Substitutions in an antibody Fv against a DUF4176 protein

The target is a DUF4176 domain-containing protein from Lactobacillales. Its sequence is: MVESKQLLPLGSIVLLEEGLQKLIIVGRGAIYRDQVTQEEVFADYMGAIYPIGVNPETTIFFQNENIDRVIFRGFSDEEEERFMEVYGKWEQELTISKKRPE

The site considered here consists mostly of strands and loops, with a mixture of hydrophobic, polar and charged side chains.

The binder is an antibody Fv, which starts as: VH: EVQLQQSGPELVKPGASVKVSCKASGYTFTSYYIYWVKQSHGKSLEWIGYINSNNGDTSYNQKFKGKATLTVDKSSSTAFMHLNSLTSEDSAVYYCARVPNRLLSAMKYWGQGTSVTVSS VL: DIVLTQSPASLAVSLGQRATISCKASQSVEILGVNALNWYQQKPGQPPKLLIYAASFRASAIPARFSGSGSGTDFTLNIHPVQEEDAATYYCQQLKEEPYTFGGGTKLEIK

Predicted structure:
């Protein structure tokens, strides 16, 4: 039985462990090439600097485990609930390694 | 568990050099900076500089340019600080700390400190 | 360089009372909407321990009796109620610009 994983909604604002900058969640389930390792990796979240927004130079990928504090939990309705069901199946079938939560 | 293990105490003469090591474990060494901090007895903390553990890029407090040289050995996950031309003013406890390679990051994980004593 | 001036240099506080420590910066430490000021506790023979980051957020596992406030140039660390294990030296640090300077420290004693 696959354990259900609950992600924060889009628009949530967080602080990461050891980080001072507020981040707004603008993407979830990102697959990207890690610039350090050159591997394709999976991340729970893509964040942007709050309140500036998306900027390729400052976009941050991170995992649930990197979150120290949730400042604001984003909007959630029945579409979010349905998305999380689909996301859980998609993640369960993933063969790409999850980036270590650092 | 994140750990930064520093080398042991150093007792050295004026004019000599010392190399302090900071061995990292429990995390991906190349994903972080290593900051170095000086604390003279009975005095506050002074930021010396940092080194990017991935590519070796450094930045120094102007006060320590020419005094301190920061390097890393990725294969052993170890950062080094070389102090040259030692004087009594260099007697202090020196700390390493890891800092995420992200904007505006805190210094949460510190080494235990290395005491350097310069005596005539 | 941004100079951080802590006051008082030392204080003695009775068990259970409030300790208030000030840190004043020579210029604003605000950058990108964040007050880049952290607070540390240091006991003899130990490295500094992060207490508060970004002026007002407690680091993980830090007790609720520690709180930080302030913005721009004027910052305060409060400890209430003070406990025996809080006897230590407290430092502020700015992370707005290099060199990342520290305050001179405030020694807290339990009387």
């Amino acid at each position: 039985m696959v354990e259900s994983k609950q992600l924060l909604p889009l628009g949530s604002i967080v602080l990461l462990e050891e980080g001072l900058q507020k981040l707004i969640i603008v993407g979830r389930g990102a697959i990207y090439r890690d610039q350090v390792t050159q591997e394709e990796v999976f991340a729970d979240y893509m964040g942007a600097i709050y309140p500036i927004g998306v900027n390729p130079e400052t976009t941050i990928f991170f995992q649930n485990e990197n979150i120290d504090r949730v400042i604001f939990r984003g909007f959630s309705d029945e579409e979010e609930e349905r998305f999380m069901e689909v996301y859980g199946k998609w993640e369960q079938e993933l063969t790409i390694s999850k980036k270590r939560p650092e | 568990e994140v750990q930064l293990q520093q080398s042991g105490p150093e007792l050295v003469k004026p004019g000599a050099s010392v190399k302090v090591s900071c061995k990292a474990s429990g995390y991906t060494f190349t994903s972080y900076y290593i900051y170095w901090v000086k604390q003279s007895h009975g005095k506050s903390l002074e930021w010396i500089g940092y080194i990017n553990s991935n590519n070796g890029d450094t930045s120094y407090n102007q006060k320590f340019k020419g005094k301190a040289t920061l390097t890393v050995d990725k294969s052993s996950s170890t950062a080094f600080m070389h102090l040259n031309s030692l004087t009594s003013e260099d007697s202090a406890v020196y700390y390493c700390a890891r800092v995420p390679n992200r904007l505006l990051s805190a210094m949460k994980y510190w080494g235990q400190g290395t005491s350097v004593t310069v005596s005539s | 360089d941004i100079v951080l001036t802590q006051s008082p240099a030392s204080l003695a506080v009775s068990l259970g009372q409030r300790a208030t420590i000030s840190c004043k910066a020579s210029q604003s430490v605000e950058i990108l909407g964040v007050n880049a000021l952290n607070w540390y506790q240091q006991k003899p023979g130990q490295p500094p321990k992060l207490l508060i980051y970004a002026a007002s957020f407690r680091a993980s596992a830090i007790p609720a009796r520690f709180s930080g406030s302030g913005s721009g140039t004027d910052f305060t660390l409060n400890i209430h109620p003070v406990q025996e294990e809080d006897a230590a030296t407290y430092y502020c640090q700015q992370l707005k610009e290099e060199p990342y300077t520290f305050g001179g420290g405030t020694k807290l004693e339990i009387k």

All structures and binding outcomes described here come from computation, not from experiment. Residues are numbered sequentially along each chain, without an antibody numbering scheme. Each candidate is made from the best design so far, called the parent. The first parent, the starting Fv, cannot be placed on the target with confidence.

The first candidate, heavy-chain Asn54Leu + Lys108Tyr with light-chain Ser60Asn, is predicted to weaken binding. The substitutions lie in CDR-H2, CDR-H3 and CDR-L2, respectively. Neither parent nor candidate has a dependable binding mode, so contacts cannot explain the result. The parent stays.

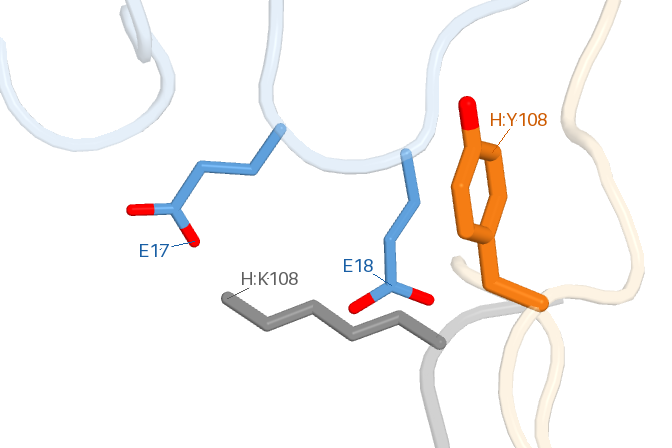
Heavy-chain Lys108Tyr is shown with the old side chain in gray, the new one in orange, and target Glu17 and Glu18 in blue. These views use one predicted model apiece and draw its polar contacts as dashes; a bond that most other predictions lack is treated as absent in the text.

Heavy-chain Ser31Glu, in CDR-H1, is expected to enhance affinity. The Fv now takes a defined position, in which the new glutamate forms a salt bridge with target Lys99. It also lies near the like charge of target Glu102, but the attraction to the lysine plausibly outweighs that repulsion. This candidate becomes the parent.

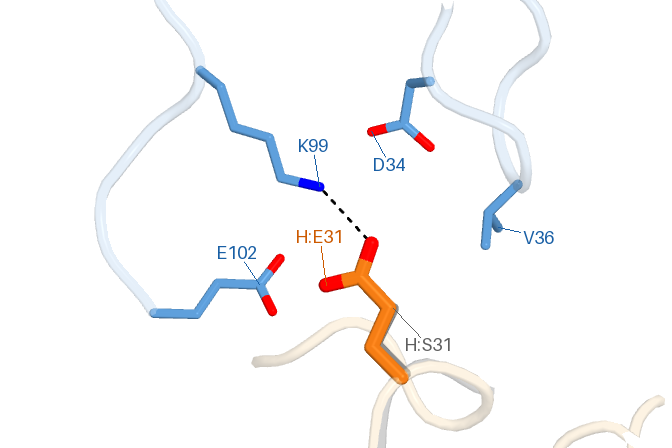
Heavy-chain Ser31Glu is shown near target Asp34, Val36, Lys99 and Glu102, with the old binder laid onto the new pose.

With heavy-chain Asn54Tyr + Leu104His and light-chain Phe57Tyr, predicted affinity is much lower. In the parent, heavy-chain Leu104 of CDR-H3 rests against target Leu20 and Gln21 and hydrogen-bonds to both through its backbone. Light-chain Phe57 of CDR-L2 lies on target Leu15 and Arg69, while heavy-chain Asn54 has no consistent contact. The candidate loses the defined binding mode, and this comparison cannot say which substitution is responsible.

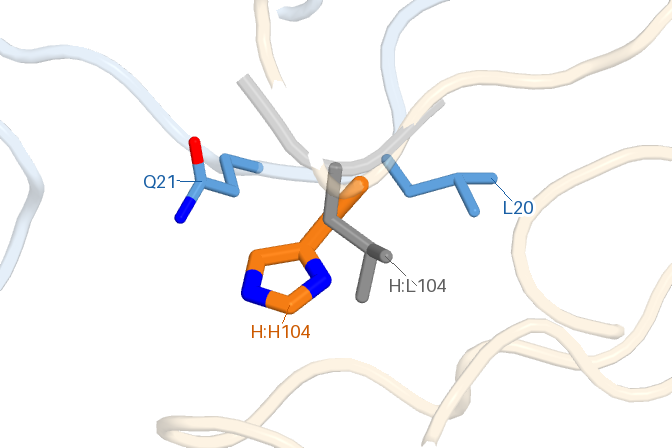
Heavy-chain Leu104His is shown beside target Leu20 and Gln21.

Heavy-chain Leu104His alone is predicted to weaken binding greatly, and the Fv again has no reliable placement. Histidine is more polar and differently shaped than leucine, so in this parent's version of the loop it may fit poorly against target Leu20 and Gln21. The parent is unchanged.

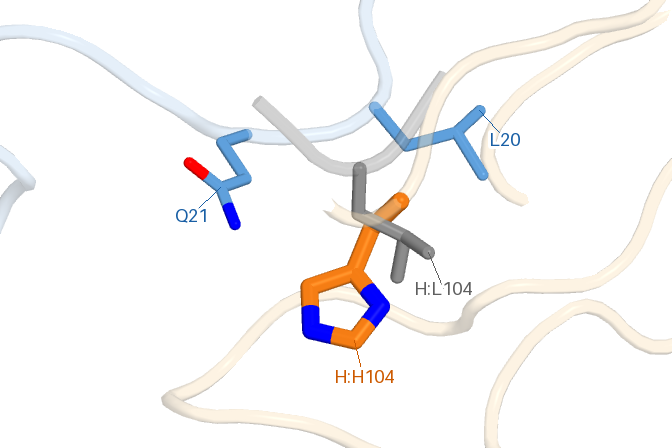
The single substitution heavy-chain Leu104His is shown with target Leu20 and Gln21.

Heavy-chain Asn54Tyr alone is expected to reduce affinity sharply. The binding mode becomes uncertain even though the asparagine has no steady contact to lose, so the contacts offer no explanation. The candidate is set aside.

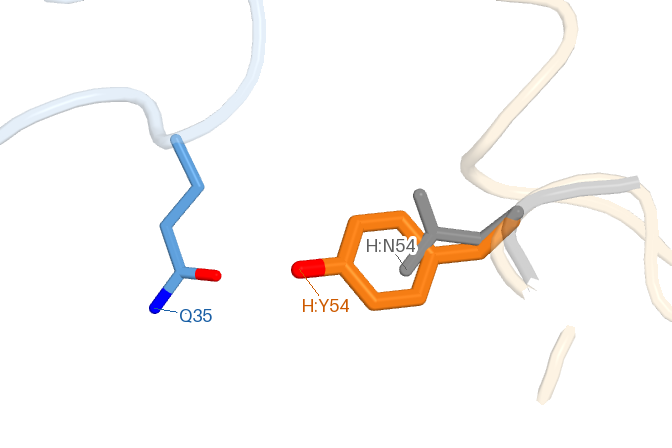
Heavy-chain Asn54Tyr is shown near target Gln35, with the candidate laid onto the parent's pose.

For heavy-chain Arg102Ile, in CDR-H3, predicted affinity is far lower. The parent's arginine hydrogen-bonds to the backbone of target Thr59, whereas the candidate has no well-defined position. An isoleucine side chain is shorter and cannot donate a hydrogen bond, which may account for the loss. Arginine stays.

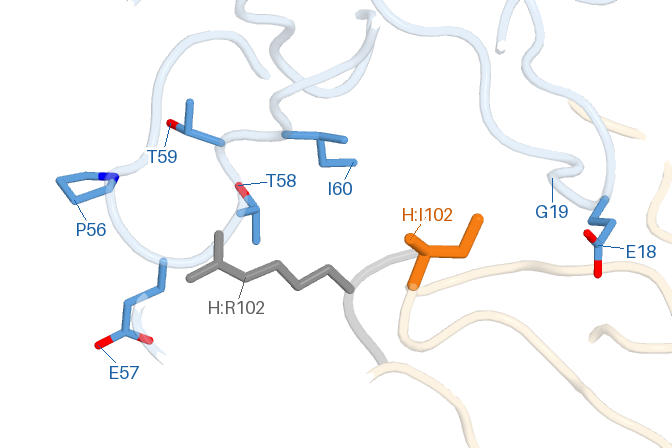
Heavy-chain Arg102Ile is shown with target Glu18, Gly19 and the stretch from Pro56 to Ile60.

Light-chain Val34Leu + Tyr53Trp + Ala54Thr is predicted to weaken binding severely. In the parent, Val34 of CDR-L1 contacts target Leu20 and Lys22, and Ala54 of CDR-L2 grazes target Leu20. Framework Tyr53 lies against target Glu17, Glu18, Gly19 and Asp68 and hydrogen-bonds to that aspartate. All three replacements are larger, so crowding could explain why the binding mode is lost. None is kept.

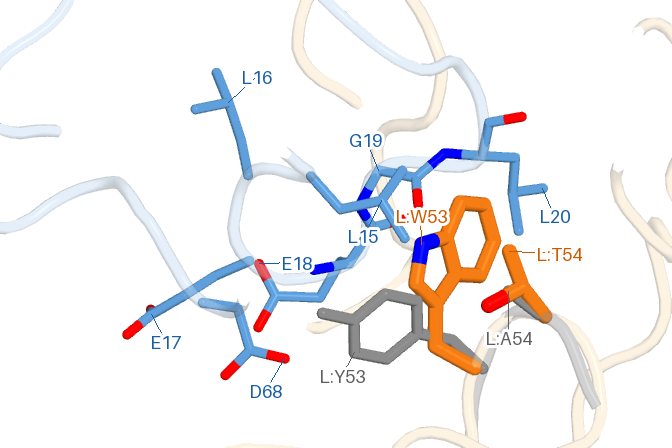
Light-chain Tyr53Trp + Ala54Thr is shown with target Leu15 to Leu20 and Asp68, with the candidate laid onto the parent's pose.

Light-chain Phe57Trp is expected to reduce affinity. The larger ring retains contact with target Leu15 and Arg69 and also reaches Ile71, but elsewhere heavy-chain Leu103 loses contact with target Ile60. The local gain may come at the cost of the overall fit, and the parent keeps phenylalanine.

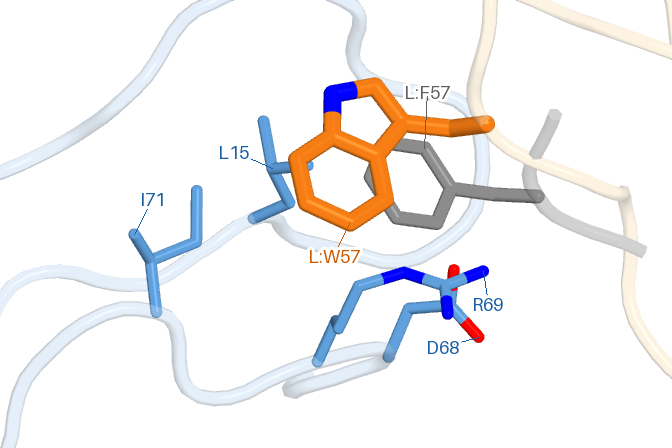
Light-chain Phe57Trp is shown with target Leu15, Asp68, Arg69 and Ile71.

With heavy-chain Ala106Val, in CDR-H3, predicted affinity is lower. The alanine sits against target Glu18, and their backbones share a hydrogen bond. The valine candidate cannot be placed reliably, perhaps because a branched side chain obstructs so close an approach. Alanine is retained.

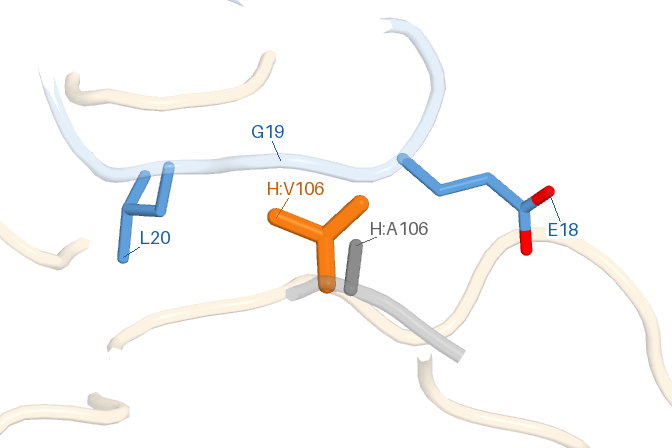
Heavy-chain Ala106Val is shown with target Glu18, Gly19 and Leu20.

Heavy-chain Asn54Tyr + Leu103Tyr + Leu104His is predicted to strengthen binding. Heavy-chain Tyr54 gains a contact with target Val36. At position 103 of CDR-H3, leucine touches target Leu16, Gln21 and Ile60, whereas tyrosine lies on target Leu16 and Gly19 and hydrogen-bonds to the backbone of Glu17. Heavy-chain His104 preserves the packing and backbone hydrogen bonds with target Leu20 and Gln21.

The wider interface changes too. Light-chain Leu32 now meets target Ile52, and light-chain Arg58 gains a backbone hydrogen bond to target Arg69. Heavy-chain Thr28 leaves target Val36, and heavy-chain Tyr32 and Arg102 lose their hydrogen bonds to target Glu102 and Thr59, respectively. Two of these substitutions are strongly unfavorable singly, which suggests that heavy-chain Tyr103 changes how they fit, although it is not tested alone. All three pass into the new parent.

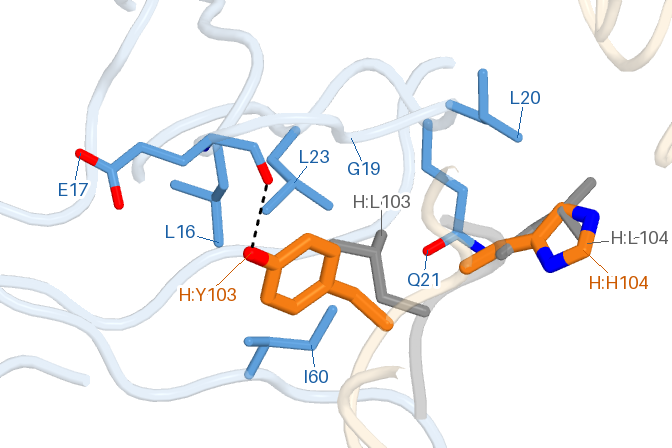
Heavy-chain Leu103Tyr + Leu104His is shown with target Leu16, Glu17, Gly19, Leu20, Gln21 and Ile60.

Heavy-chain Ser105Gly, in CDR-H3, is expected to reduce affinity. Serine only brushes target Glu17 to Leu20, and glycine brushes the same stretch except Glu17. However, target Glu18 changes partners. It loses its salt bridge with heavy-chain Lys108 and its contacts with light-chain Leu50 and Tyr53, gaining a salt bridge with heavy-chain Arg98 and a contact with heavy-chain Pro100. Heavy-chain Tyr103 also reaches target Ile60. Glycine's flexibility may permit a less favorable arrangement, and serine stays.

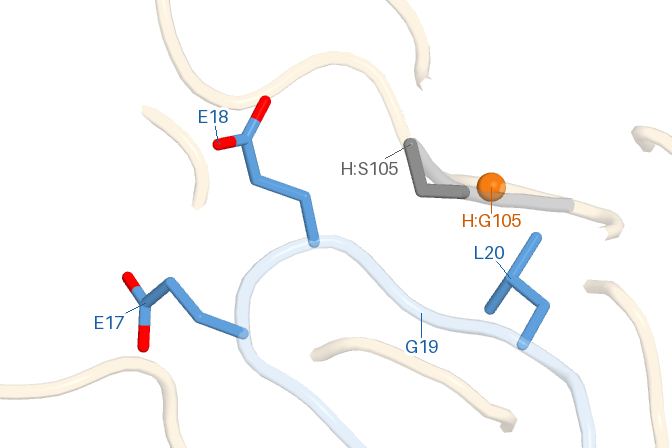
Heavy-chain Ser105Gly is shown with target Glu17, Glu18, Gly19 and Leu20.

Light-chain Phe57Tyr leaves predicted affinity about the same. In this parent either ring contacts target Leu15, Arg69 and Ile71, and the added hydroxyl makes no evident new bond. The substitution is not carried forward.

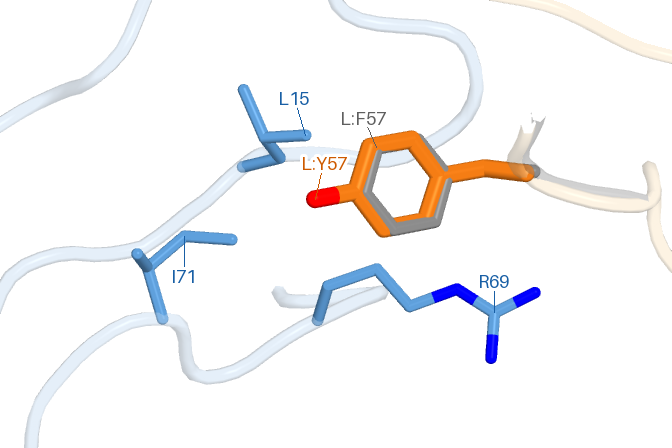
Light-chain Phe57Tyr is shown with target Leu15, Arg69 and Ile71.

For heavy-chain Glu31Phe + His104Val + Ser105Ala, predicted affinity is much lower. The phenylalanine lies against target Pro101 and Glu102, removing the like-charge pairings with target Asp34 and Glu102 but also the salt bridge to Lys99. The valine keeps the histidine's contacts, and the alanine settles against target Glu18. The missing salt bridge is a plausible cause, though the three effects cannot be separated. The parent stands.

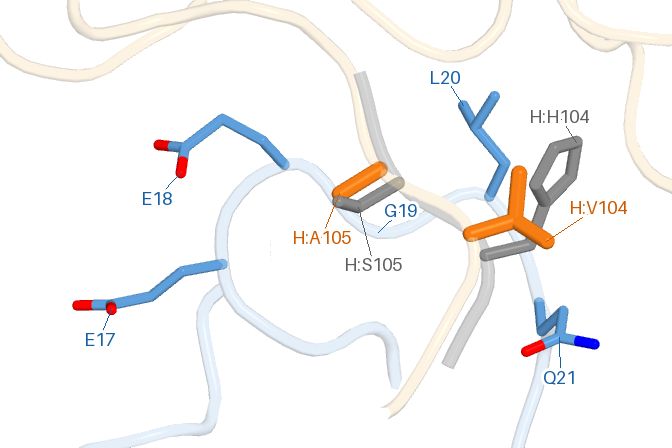
Heavy-chain His104Val + Ser105Ala is shown with target Glu17 to Gln21.

Light-chain Tyr53Ala is predicted to weaken binding greatly, leaving no dependable binding mode. The tyrosine covers target Glu18, Gly19 and Asp68 and hydrogen-bonds to the aspartate. A methyl group offers neither that surface nor a hydroxyl, so this framework tyrosine appears to be a central part of the interface. It is kept.

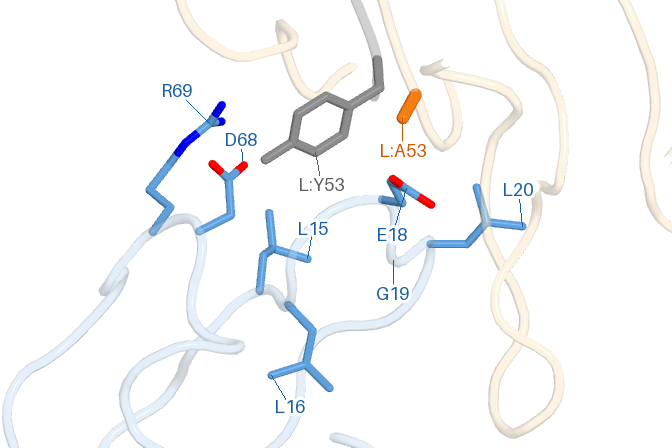
Light-chain Tyr53Ala is shown with target residues including Glu18, Gly19 and Asp68.

Heavy-chain Ser105Phe is expected to reduce affinity sharply, and the Fv's position becomes uncertain. Serine's light contact with target Glu17 to Leu20 need not mean there is room to fill, and a phenyl ring is probably too large here. The parent keeps serine.

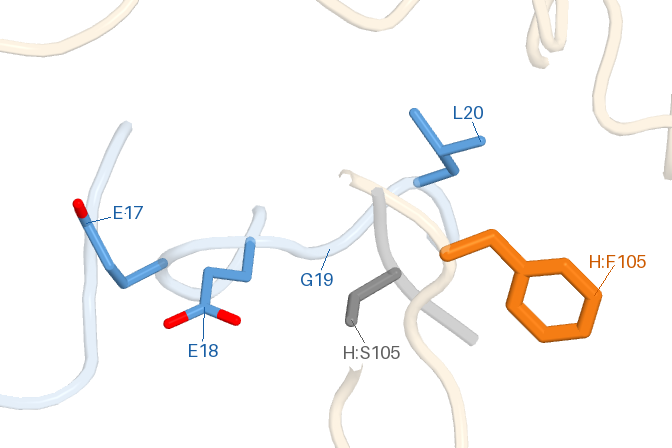
Heavy-chain Ser105Phe is shown with target Glu17, Glu18, Gly19 and Leu20.

With heavy-chain Asn101Thr, in CDR-H3, predicted affinity is higher. Neither residue contacts the target consistently, but neighboring heavy-chain Arg102 gains a hydrogen bond to the backbone of target Glu102. The branched threonine may act indirectly by shaping the loop. This candidate becomes the parent.

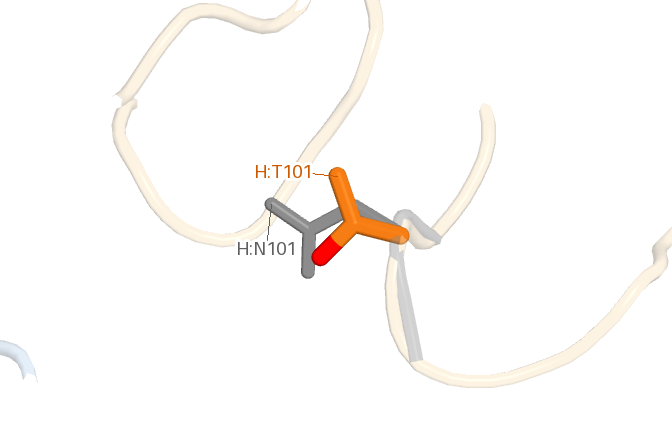
Heavy-chain Asn101Thr is shown with no target residue close enough to draw.

Heavy-chain Thr30Ala, in CDR-H1, is predicted to strengthen binding. Threonine only grazes target Val36, whereas alanine sits against it, perhaps because a small nonpolar side chain lets the loop come closer. Heavy-chain Arg102 loses its hydrogen bond to target Glu102, so that bond seems dispensable. The substitution is kept.

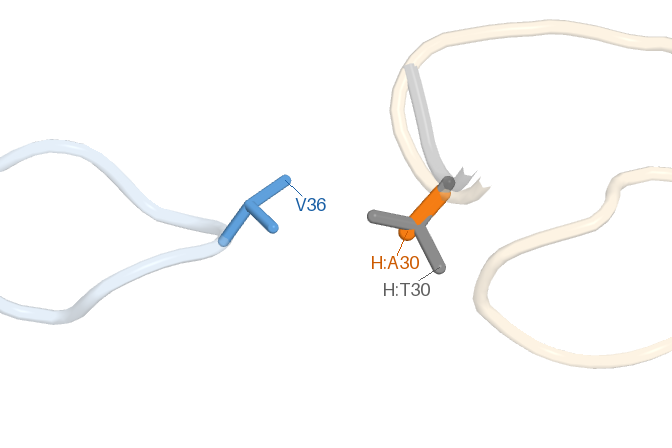
Heavy-chain Thr30Ala is shown beside target Val36.

This last candidate is the best overall, carrying heavy-chain Thr30Ala + Ser31Glu + Asn54Tyr + Asn101Thr + Leu103Tyr + Leu104His and an unchanged light chain. Its predicted affinity is far higher than that of the starting Fv, and its interface is modelled with confidence. Its sequence is: VH: EVQLQQSGPELVKPGASVKVSCKASGYTFAEYYIYWVKQSHGKSLEWIGYINSYNGDTSYNQKFKGKATLTVDKSSSTAFMHLNSLTSEDSAVYYCARVPTRYHSAMKYWGQGTSVTVSS VL: DIVLTQSPASLAVSLGQRATISCKASQSVEILGVNALNWYQQKPGQPPKLLIYAASFRASAIPARFSGSGSGTDFTLNIHPVQEEDAATYYCQQLKEEPYTFGGGTKLEIK

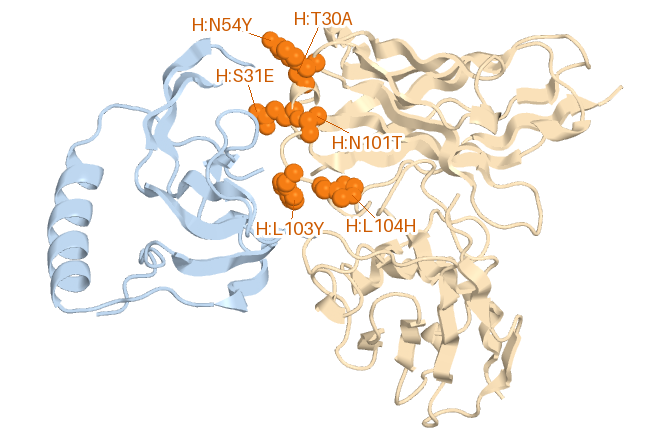
The final complex is shown with the target in pale blue, the binder in pale orange, and side chains that differ from the start as orange spheres.

The predictions favor a binder that holds the target loop from Glu17 to Lys22 with both chains. On the heavy-chain side, Tyr103 supplies a ring and a hydrogen bond, positions 104 and 106 pair with the target backbone, and Lys108 offers a positive charge to target Glu18. On the light-chain side, Tyr53 spans target Glu18, Gly19 and Asp68, while phenylalanine or tyrosine at position 57 suits target Leu15 and Arg69. Beyond this core, the favored heavy chain has an acidic residue at 31 facing target Lys99, alanine at 30 and tyrosine at 54 against target Val36, threonine at 101 and arginine at 102.

The predictions disfavor added bulk at heavy-chain 105 and 106, glycine at heavy-chain 105, tryptophan at light-chain 57, and removal of the light-chain Tyr53 ring. Heavy-chain Tyr54 and His104 are favored only in combination with Tyr103, so these three are best treated as a set.